# Editing a minibinder against a plant DUF866 protein

One tyrosine stands apart at the binding site of this target, a DUF866 domain-containing protein from Pentapetalae. It lies far along the chain from the stretch of strands and loops that supplies most of the site, and the fold brings it alongside them. Facing it is a 69-residue minibinder.

Target sequence: MVKFLLKIAADLQNLTNLQPQGGCDDPSFSYLFKCKLCLRDGTVTVIPGRGKPLTQEESEAENYAPLMLFECRGYEPIDYVFGGGWKVESLEGTKFEGVDLSGGDFAEYDEEGEYDVKISNLRSTFDVVK

Starting binder: PTEAVIYREGDKVVVDEIAGGEVKTFELDVSNYDMSAVAEITFFFREDEVDIELLYKSGEVVRRRLPEQ

The two are predicted to dock like this:
Amino acid sequence: MVKFLLKIAADLQNLTNLQPQGGCDDPSFSYLFKCKLCLRDGTVTVIPGRGKPLTQEESEAENYAPLMLFECRGYEPIDYVFGGGWKVESLEGTKFEGVDLSGGDFAEYDEEGEYDVKISNLRSTFDVVK
Amino acid sequence: PTEAVIYREGDKVVVDEIAGGEVKTFELDVSNYDMSAVAEITFFFREDEVDIELLYKSGEVVRRRLPEQ
């Protein structure tokens, strides 16, 4: 049994608190998780509640924010693909919901802030933990 | 080696098993499940079947074998 913490990073322009729409403890997921099968049988357990929103401060520091924990047997995660179902807010507090990152970016205009908002340079990693 | 893609599509939890360019898809309709009360989801991979197990925060366990009969 190996534990992997999935972490994400992105470049946030005038945005903060990038997270799943249902929050970081939502057990729902919609993304590509690829494993190499080392044995005939395997298990993957998805454990929410270990994630934090990706803040602008963490983005500027080029840091990863945790998203979810995976416990794996016989499988090794090799890829994560960003999909829909995200939320994020502008520095003025404008909320953007139902954000779809499957195209690799997101861009809008924030009327309240009178500036563009953007998500780009999406990255993910699986860290072995314990 | 076999790869698996695990995702949610609408009211379904989907597992695509990919081997040698062939894809087997397993789906669990969760429209009648309170997914916000789930603590953990476990996927059990076998040759021709996938089990999906929901562990609720209450400690209740629901397990479904796919494909269903």

All structures and outcomes here are computed, and none has been measured.

That tyrosine is the target's Tyr75, and the binder's Phe45 rests against it. Phe45 belongs to the binder's fourth strand, which forms backbone hydrogen bonds with target Gly42, Val44 and Val46. The binder's first strand lies along target Leu32, Phe33 and Lys34. Each round edits the best design so far, called the parent, and is judged against it.

## Round 1: Position 2

Grafting isoleucine in place of Thr2 loosens the binder's predicted grip, so the parent stays. In the loop before the first strand, either residue makes a backbone hydrogen bond with target Leu37 and packs against it. A greasier side chain might seem a good match for leucine, but it adds no contact, and the contacts leave the loss unexplained.

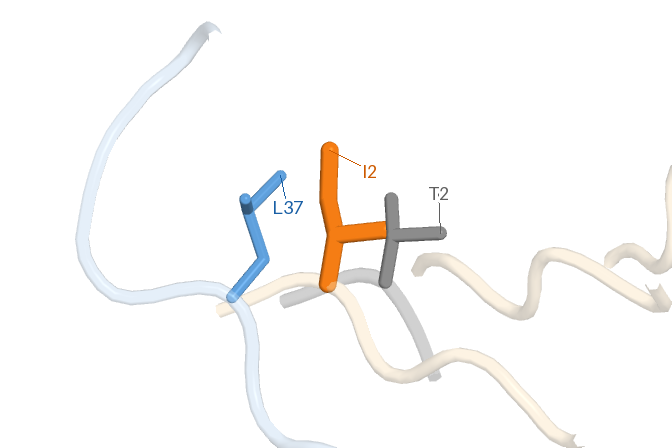
Isoleucine in place of Thr2 beside target Leu37, with the old side chain gray, the new one orange and target residues blue. Only one of the repeated predictions is pictured each time, with dashes for its possible hydrogen bonds; the description keeps to bonds found in a majority of the models.

## Round 2: Position 7

Threonine in place of Tyr7 is predicted to enhance affinity, and it carries forward. On the first strand, the tyrosine only grazes target Ser30 and Tyr31, while threonine grazes Tyr31 and Leu32. The binder's Glu3 also gains a salt bridge with target Lys34. Threonine is small and branched at its beta carbon, a shape that favors strands, so it may help this strand settle against the target.

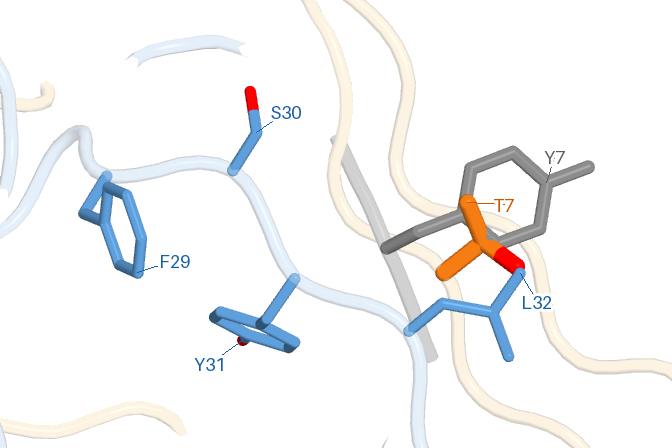
Threonine in place of Tyr7, with target Ser30, Tyr31 and Leu32.

## Round 3: Position 57

Arginine in place of Lys57 is expected to leave affinity about the same, and it is not kept. The lysine, in a loop, has no lasting contact with the target. Arginine brushes target Asp25 and Pro27 without forming a salt bridge, while the binder's Thr2 stops packing against target Leu37. This conservative swap at the rim seems to offer little.

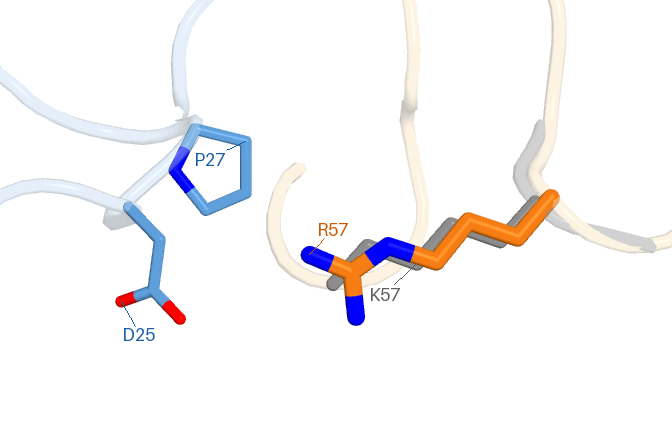
Arginine in place of Lys57, with target Asp25 and Pro27.

## Round 4: Position 17

Putting arginine in place of Glu17 improves the modelled grip and gives a new parent. The glutamate, on the second strand, makes no steady contact, and arginine only skims target Leu37, Arg40 and Tyr75. Such faint contacts hardly explain the gain, which could come from losing the glutamate as easily as from adding the arginine.

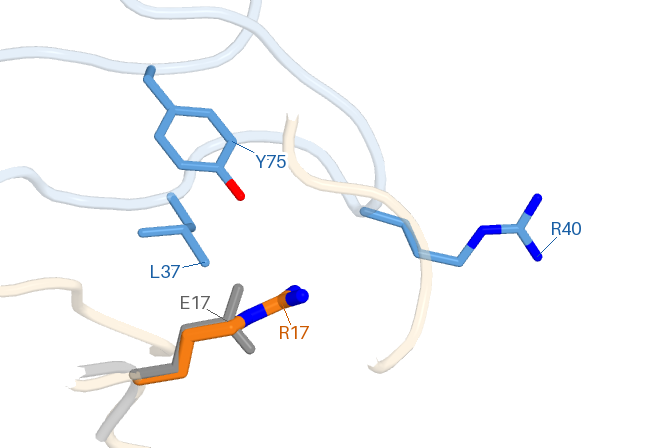
Arginine in place of Glu17, with target Leu37, Arg40 and Tyr75.

## Round 5: Position 7

Tyrosine in place of Thr7, which restores the starting residue, is predicted to reduce affinity sharply. Threonine stays. The ring packs against target Leu32, and the binder's Val38 gains contact with target Pro27. However, the binder's Arg8 loses its hydrogen bond to the target's Pro27 backbone and its packing against Ser28 and Tyr31. As in round 2, the likely reading is that a bulky ring here keeps the first strand from seating well.

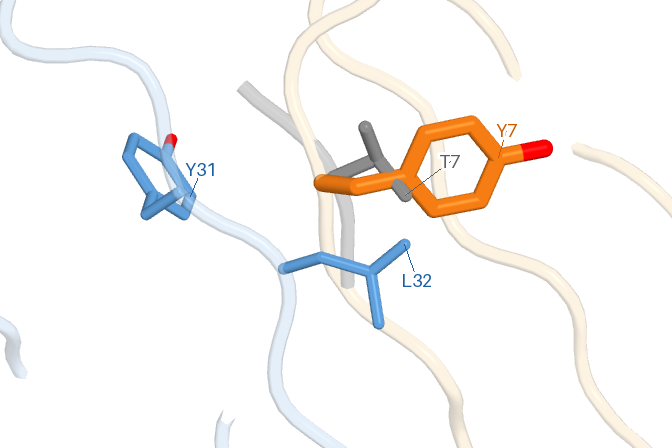
Tyrosine in place of Thr7, with target Tyr31 and Leu32.

## Round 6: Positions 3 and 47

Arginines in place of both Glu3 and Glu47 are expected to lower affinity greatly, and the pair is dropped. The binder adopts a different pose. Position 3 gives up its salt bridge with target Lys34 and lands against target Thr45, while loop position 47 moves from the fringe of target Arg40 and Asp41 to that of Ser28. Positive charges near the target's lysine and arginine may disfavor the original pose, but neither edit can be blamed alone.

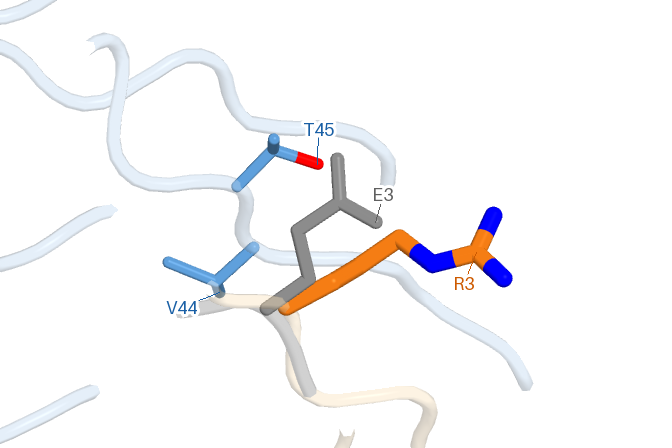
Arginine in place of Glu3, with target Val44 and Thr45 and the old binder laid onto the new pose.

## Round 7: Position 42

Grafting glutamine in place of Thr42 weakens the predicted grip, so threonine remains. Both side chains, on the fourth strand, hydrogen-bond to target Thr45 and pack against it. The binder's Phe43 even gains packing on target Val46. The contacts show no cause for the loss, though a long, flexible glutamine may pay more to hold still than a compact threonine.

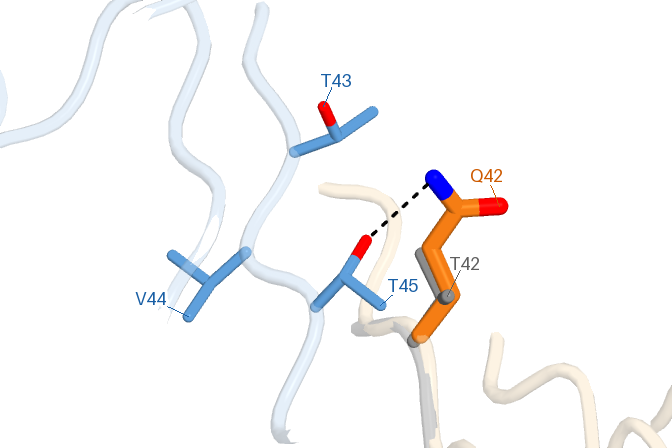
Glutamine in place of Thr42, with target Thr43, Val44 and Thr45.

## Round 8: Position 47

Aspartate in place of Glu47 is predicted to roughly preserve affinity, and the parent stands. The glutamate only brushes target Arg40 and Asp41. With aspartate, the binder's backbone hydrogen-bonds to target Asp41, but the two negative charges also sit close together. The bond and the repulsion may cancel.

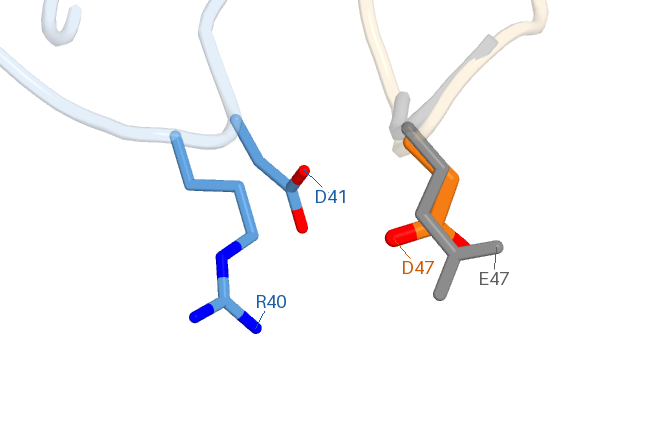
Aspartate in place of Glu47, with target Arg40 and Asp41.

## Round 9: Positions 40 and 43

Serine in place of Glu40, together with tyrosine in place of Phe43, is expected to raise affinity. Both fourth-strand edits carry forward. Serine largely gives up the glutamate's packing against target Thr45 and Ile47. Tyr43 keeps the backbone bond with target Val44, packs against Val46 and adds a hydrogen bond to Tyr31, while the binder's Thr42 gains packing on target Thr43.

Tyrosine retains the aromatic ring and adds a hydroxyl, which suits a spot with both nonpolar and polar neighbors. That is a plausible source of the gain, but the credit belongs to the pair.

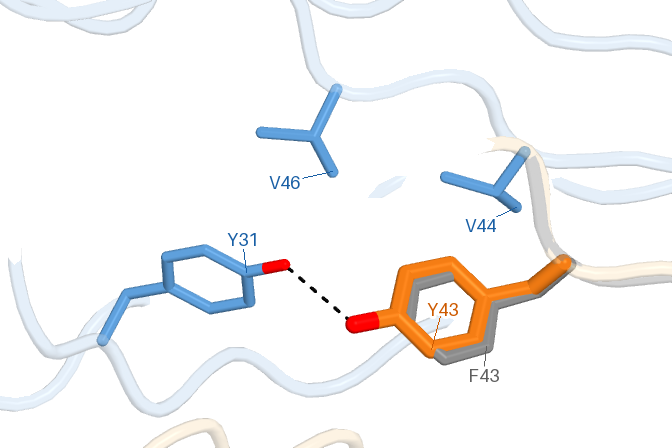
Tyrosine in place of Phe43, with target Tyr31, Val44 and Val46.

## Round 10: Position 8

Putting serine in place of Arg8 leaves the modelled grip essentially unchanged, and arginine is retained. Serine loses the hydrogen bond to the backbone of target Pro27 and the packing against Ser28. It keeps both the backbone bond and the packing with target Tyr31. Those appear to matter more than the arginine's long reach, which suggests that the lost Pro27 and Ser28 contacts alone do not explain round 5.

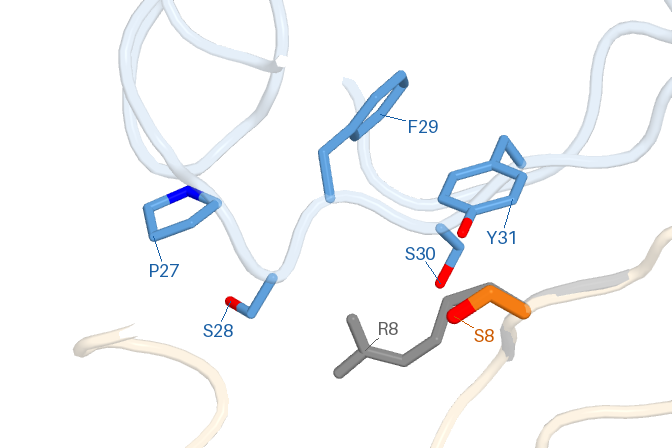
Serine in place of Arg8, with target residues Pro27 through Tyr31.

## Round 11: Positions 8 and 9

Tryptophan in place of Arg8, with glutamine in place of Glu9, is predicted to reduce affinity. Neither is kept. Trp8 packs against target Ser28, but its backbone now bonds to Ser30 instead of Tyr31, and position 9 loses its faint touch on target Ser30.

The binder's Ile6 switches its backbone partner from target Phe33 to Tyr31, Ala4 lets go of target Cys35, and Val5 leaves target Lys34. The first strand seems to slip out of register, meaning that it pairs with different residues. New packing between the binder's Ile41 and target Pro27 does not make up for it. The bulky tryptophan is a suspect, though it is not tested alone.

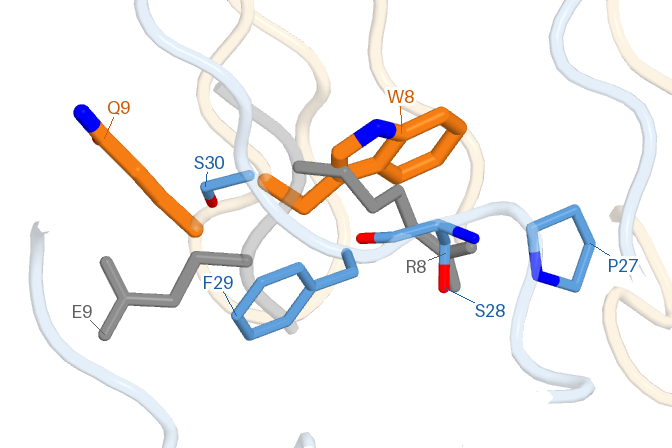
Tryptophan in place of Arg8 and glutamine in place of Glu9, with target Pro27 through Ser30 and the old binder laid onto the new pose.

## Round 12: Positions 4 and 42

Isoleucine in place of Ala4, with glutamine in place of Thr42, is expected to lower affinity steeply, and the parent stays. On the first strand, Ile4 keeps the backbone bond with target Cys35 and reaches Tyr75. Gln42 keeps its contacts with target Thr45 but loses the packing on Thr43. Glutamine already fares poorly in round 7, and the larger drop hints that isoleucine adds a cost of its own.

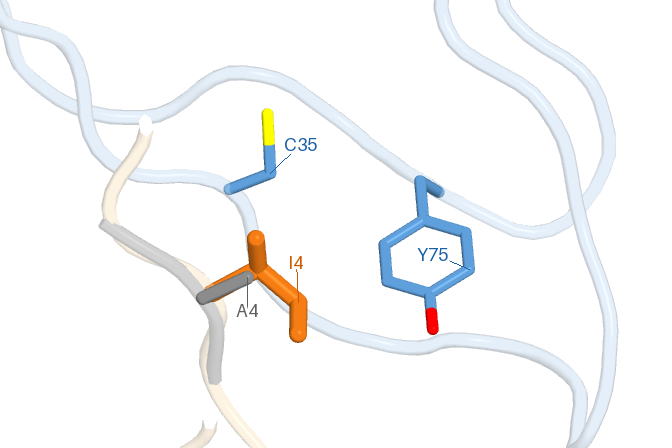
Isoleucine in place of Ala4, with target Cys35 and Tyr75.

## Round 13: Positions 17 and 47

Grafting glycine in place of Arg17 and asparagine in place of Glu47 leaves the predicted grip much as it is. The pair is not adopted. Position 17 loses its light touch on target Arg40 and Tyr75, and Asn47 merely skims target Arg40 and Asp41. Unless the edits offset each other, the arginine is dispensable, and the gain in round 4 may owe more to removing the glutamate.

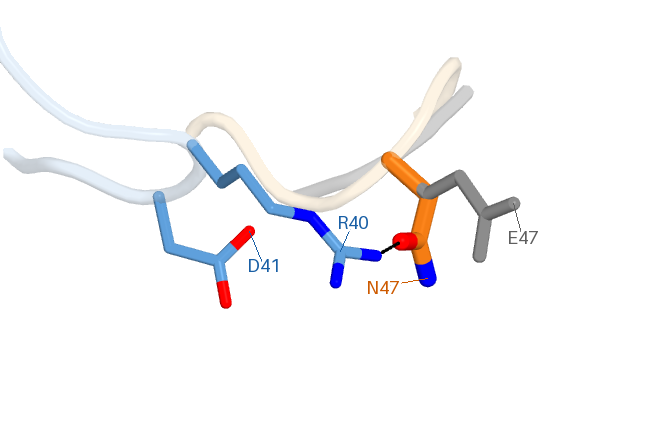
Asparagine in place of Glu47, with target Arg40 and Asp41.

## Round 14: Positions 6 and 9

Valine in place of Ile6, with aspartate in place of Glu9, is predicted to keep affinity about level, so the parent continues. Like isoleucine, valine pairs its backbone with target Phe33 and packs against that residue. Both are branched and nonpolar, and they seem to do the same job. Asp9 gains a hydrogen bond to target Ser30, with no evident net benefit.

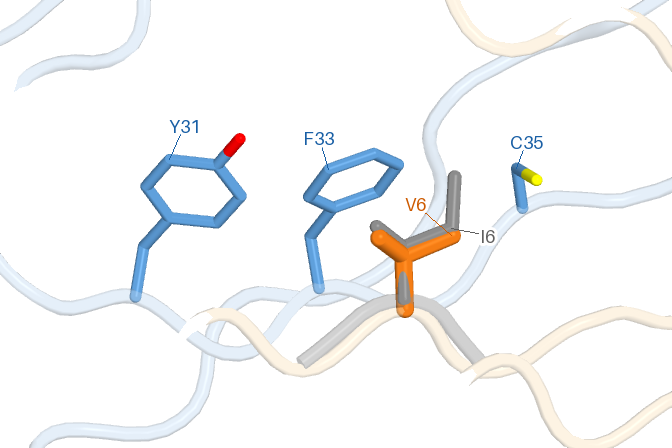
Valine in place of Ile6, with target Tyr31, Phe33 and Cys35.

## Round 15: Position 4

Methionine in place of Ala4 is expected to leave affinity intact, and alanine stays. Methionine holds the backbone bond with target Cys35 and adds packing against Tyr75, while the binder's Glu3 packs against target Lys36. Its flexible, unbranched chain apparently fits, but the extra contact brings no predicted advantage.

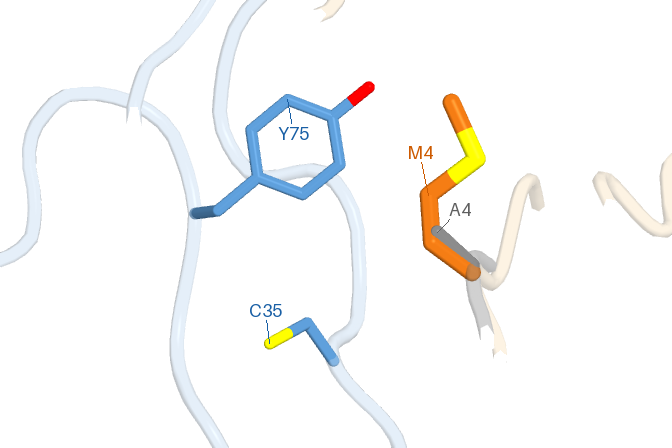
Methionine in place of Ala4, with target Cys35 and Tyr75.

## Round 16: Position 42

Putting leucine in place of Thr42 loosens the modelled grip, and the edit is discarded. Leucine still packs against target Thr43 and Thr45, but its side chain cannot hydrogen-bond to Thr45. Glutamine keeps that bond and also fares worse, so the bond is unlikely to be the whole story. Threonine probably suits this spot by combining a hydroxyl with a small, strand-favoring shape.

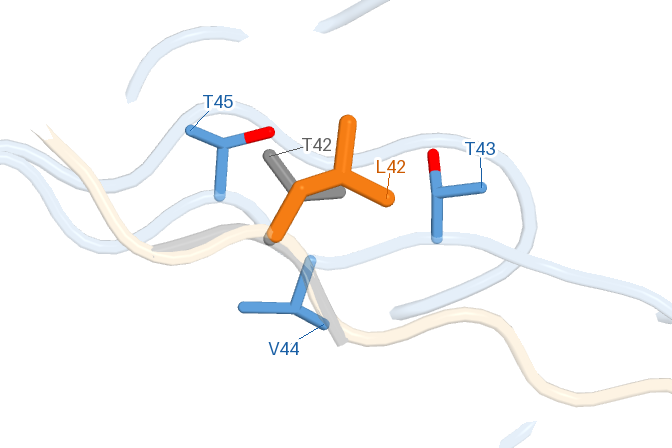
Leucine in place of Thr42, with target Thr43, Val44 and Thr45.

## Round 17: Position 5

Alanine in place of Val5 is predicted to leave affinity near the parent's, and it is not carried forward. Valine packs against target Leu32 and Lys34, whereas alanine only grazes them and Phe33. The salt bridge from the binder's Glu3 to target Lys34 also disappears. Neither contact seems essential, which cautions against crediting that bridge for round 2.

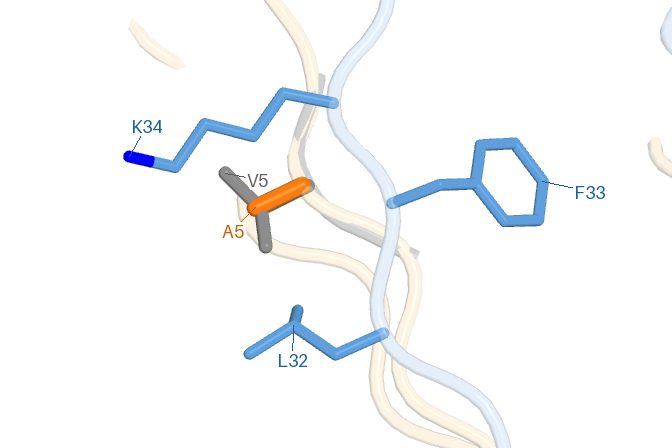
Alanine in place of Val5, with target Leu32, Phe33 and Lys34.

## Round 18: Position 4

Isoleucine in place of Ala4, this time alone, is expected to lower affinity, so alanine remains. Ile4 packs against target Tyr75, but its backbone bonds with Phe33 instead of Cys35, and the binder's Thr42 loses its packing on target Thr43. Since methionine is tolerated, size alone is an unlikely cause. Branching close to the backbone may crowd this position, whether the pairing shifts, as here, or holds, as in round 12.

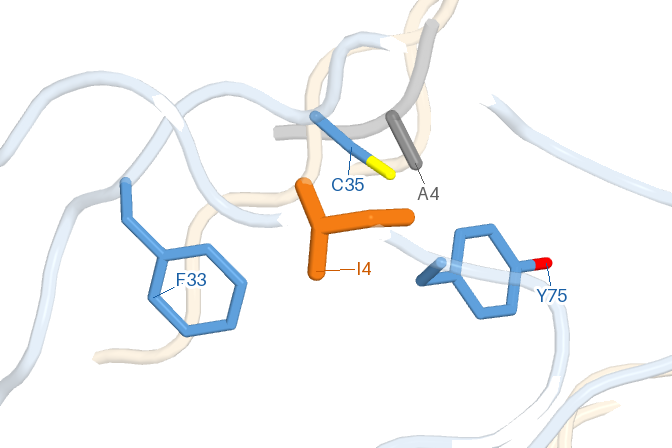
Isoleucine in place of Ala4, with target Phe33, Cys35 and Tyr75.

## The resulting design

The best design is the parent made in round 9. It has threonine in place of Tyr7, arginine in place of Glu17, serine in place of Glu40 and tyrosine in place of Phe43. It is predicted to bind far better than the starting binder, and its interface is modelled with confidence.

Final binder: PTEAVITREGDKVVVDRIAGGEVKTFELDVSNYDMSAVASITYFFREDEVDIELLYKSGEVVRRRLPEQ

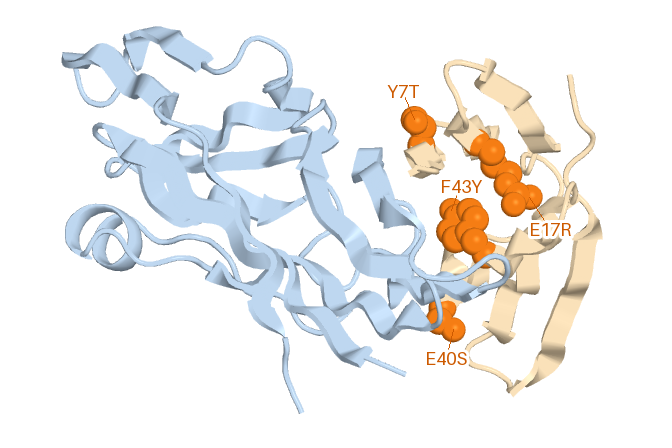
The whole final complex, with the target pale blue, the binder pale orange and the side chains that differ from the start as orange spheres.

## What this target wants

The predictions favor a binder that pairs two strands with the target and keeps them in register. Binder positions 2, 4, 6 and 8 make backbone bonds with target Leu37, Cys35, Phe33 and Tyr31. Positions 41, 43 and 45 do the same with target Val46, Val44 and Gly42.

Along the first stretch, they favor threonine at 2 and 7, alanine or methionine at 4, and a branched nonpolar residue at 6. On the fourth strand, they favor threonine at 42 and tyrosine at 43, the latter tested only alongside serine at 40. Phe44 and Phe45 pack against target Thr43 and Tyr75, respectively, but are never varied. Positions 5, 8, 47 and 57 accept some substitution, and position 17 appears to do better without glutamate.

The models count against isoleucine at 2 or 4, tyrosine at 7, and glutamine or leucine at 42. They also disfavor arginines at 3 and 47 together, and tryptophan at 8 with glutamine at 9. On this surface, side chains that let the strands pair comfortably are predicted to serve better than larger ones that simply touch more of the target.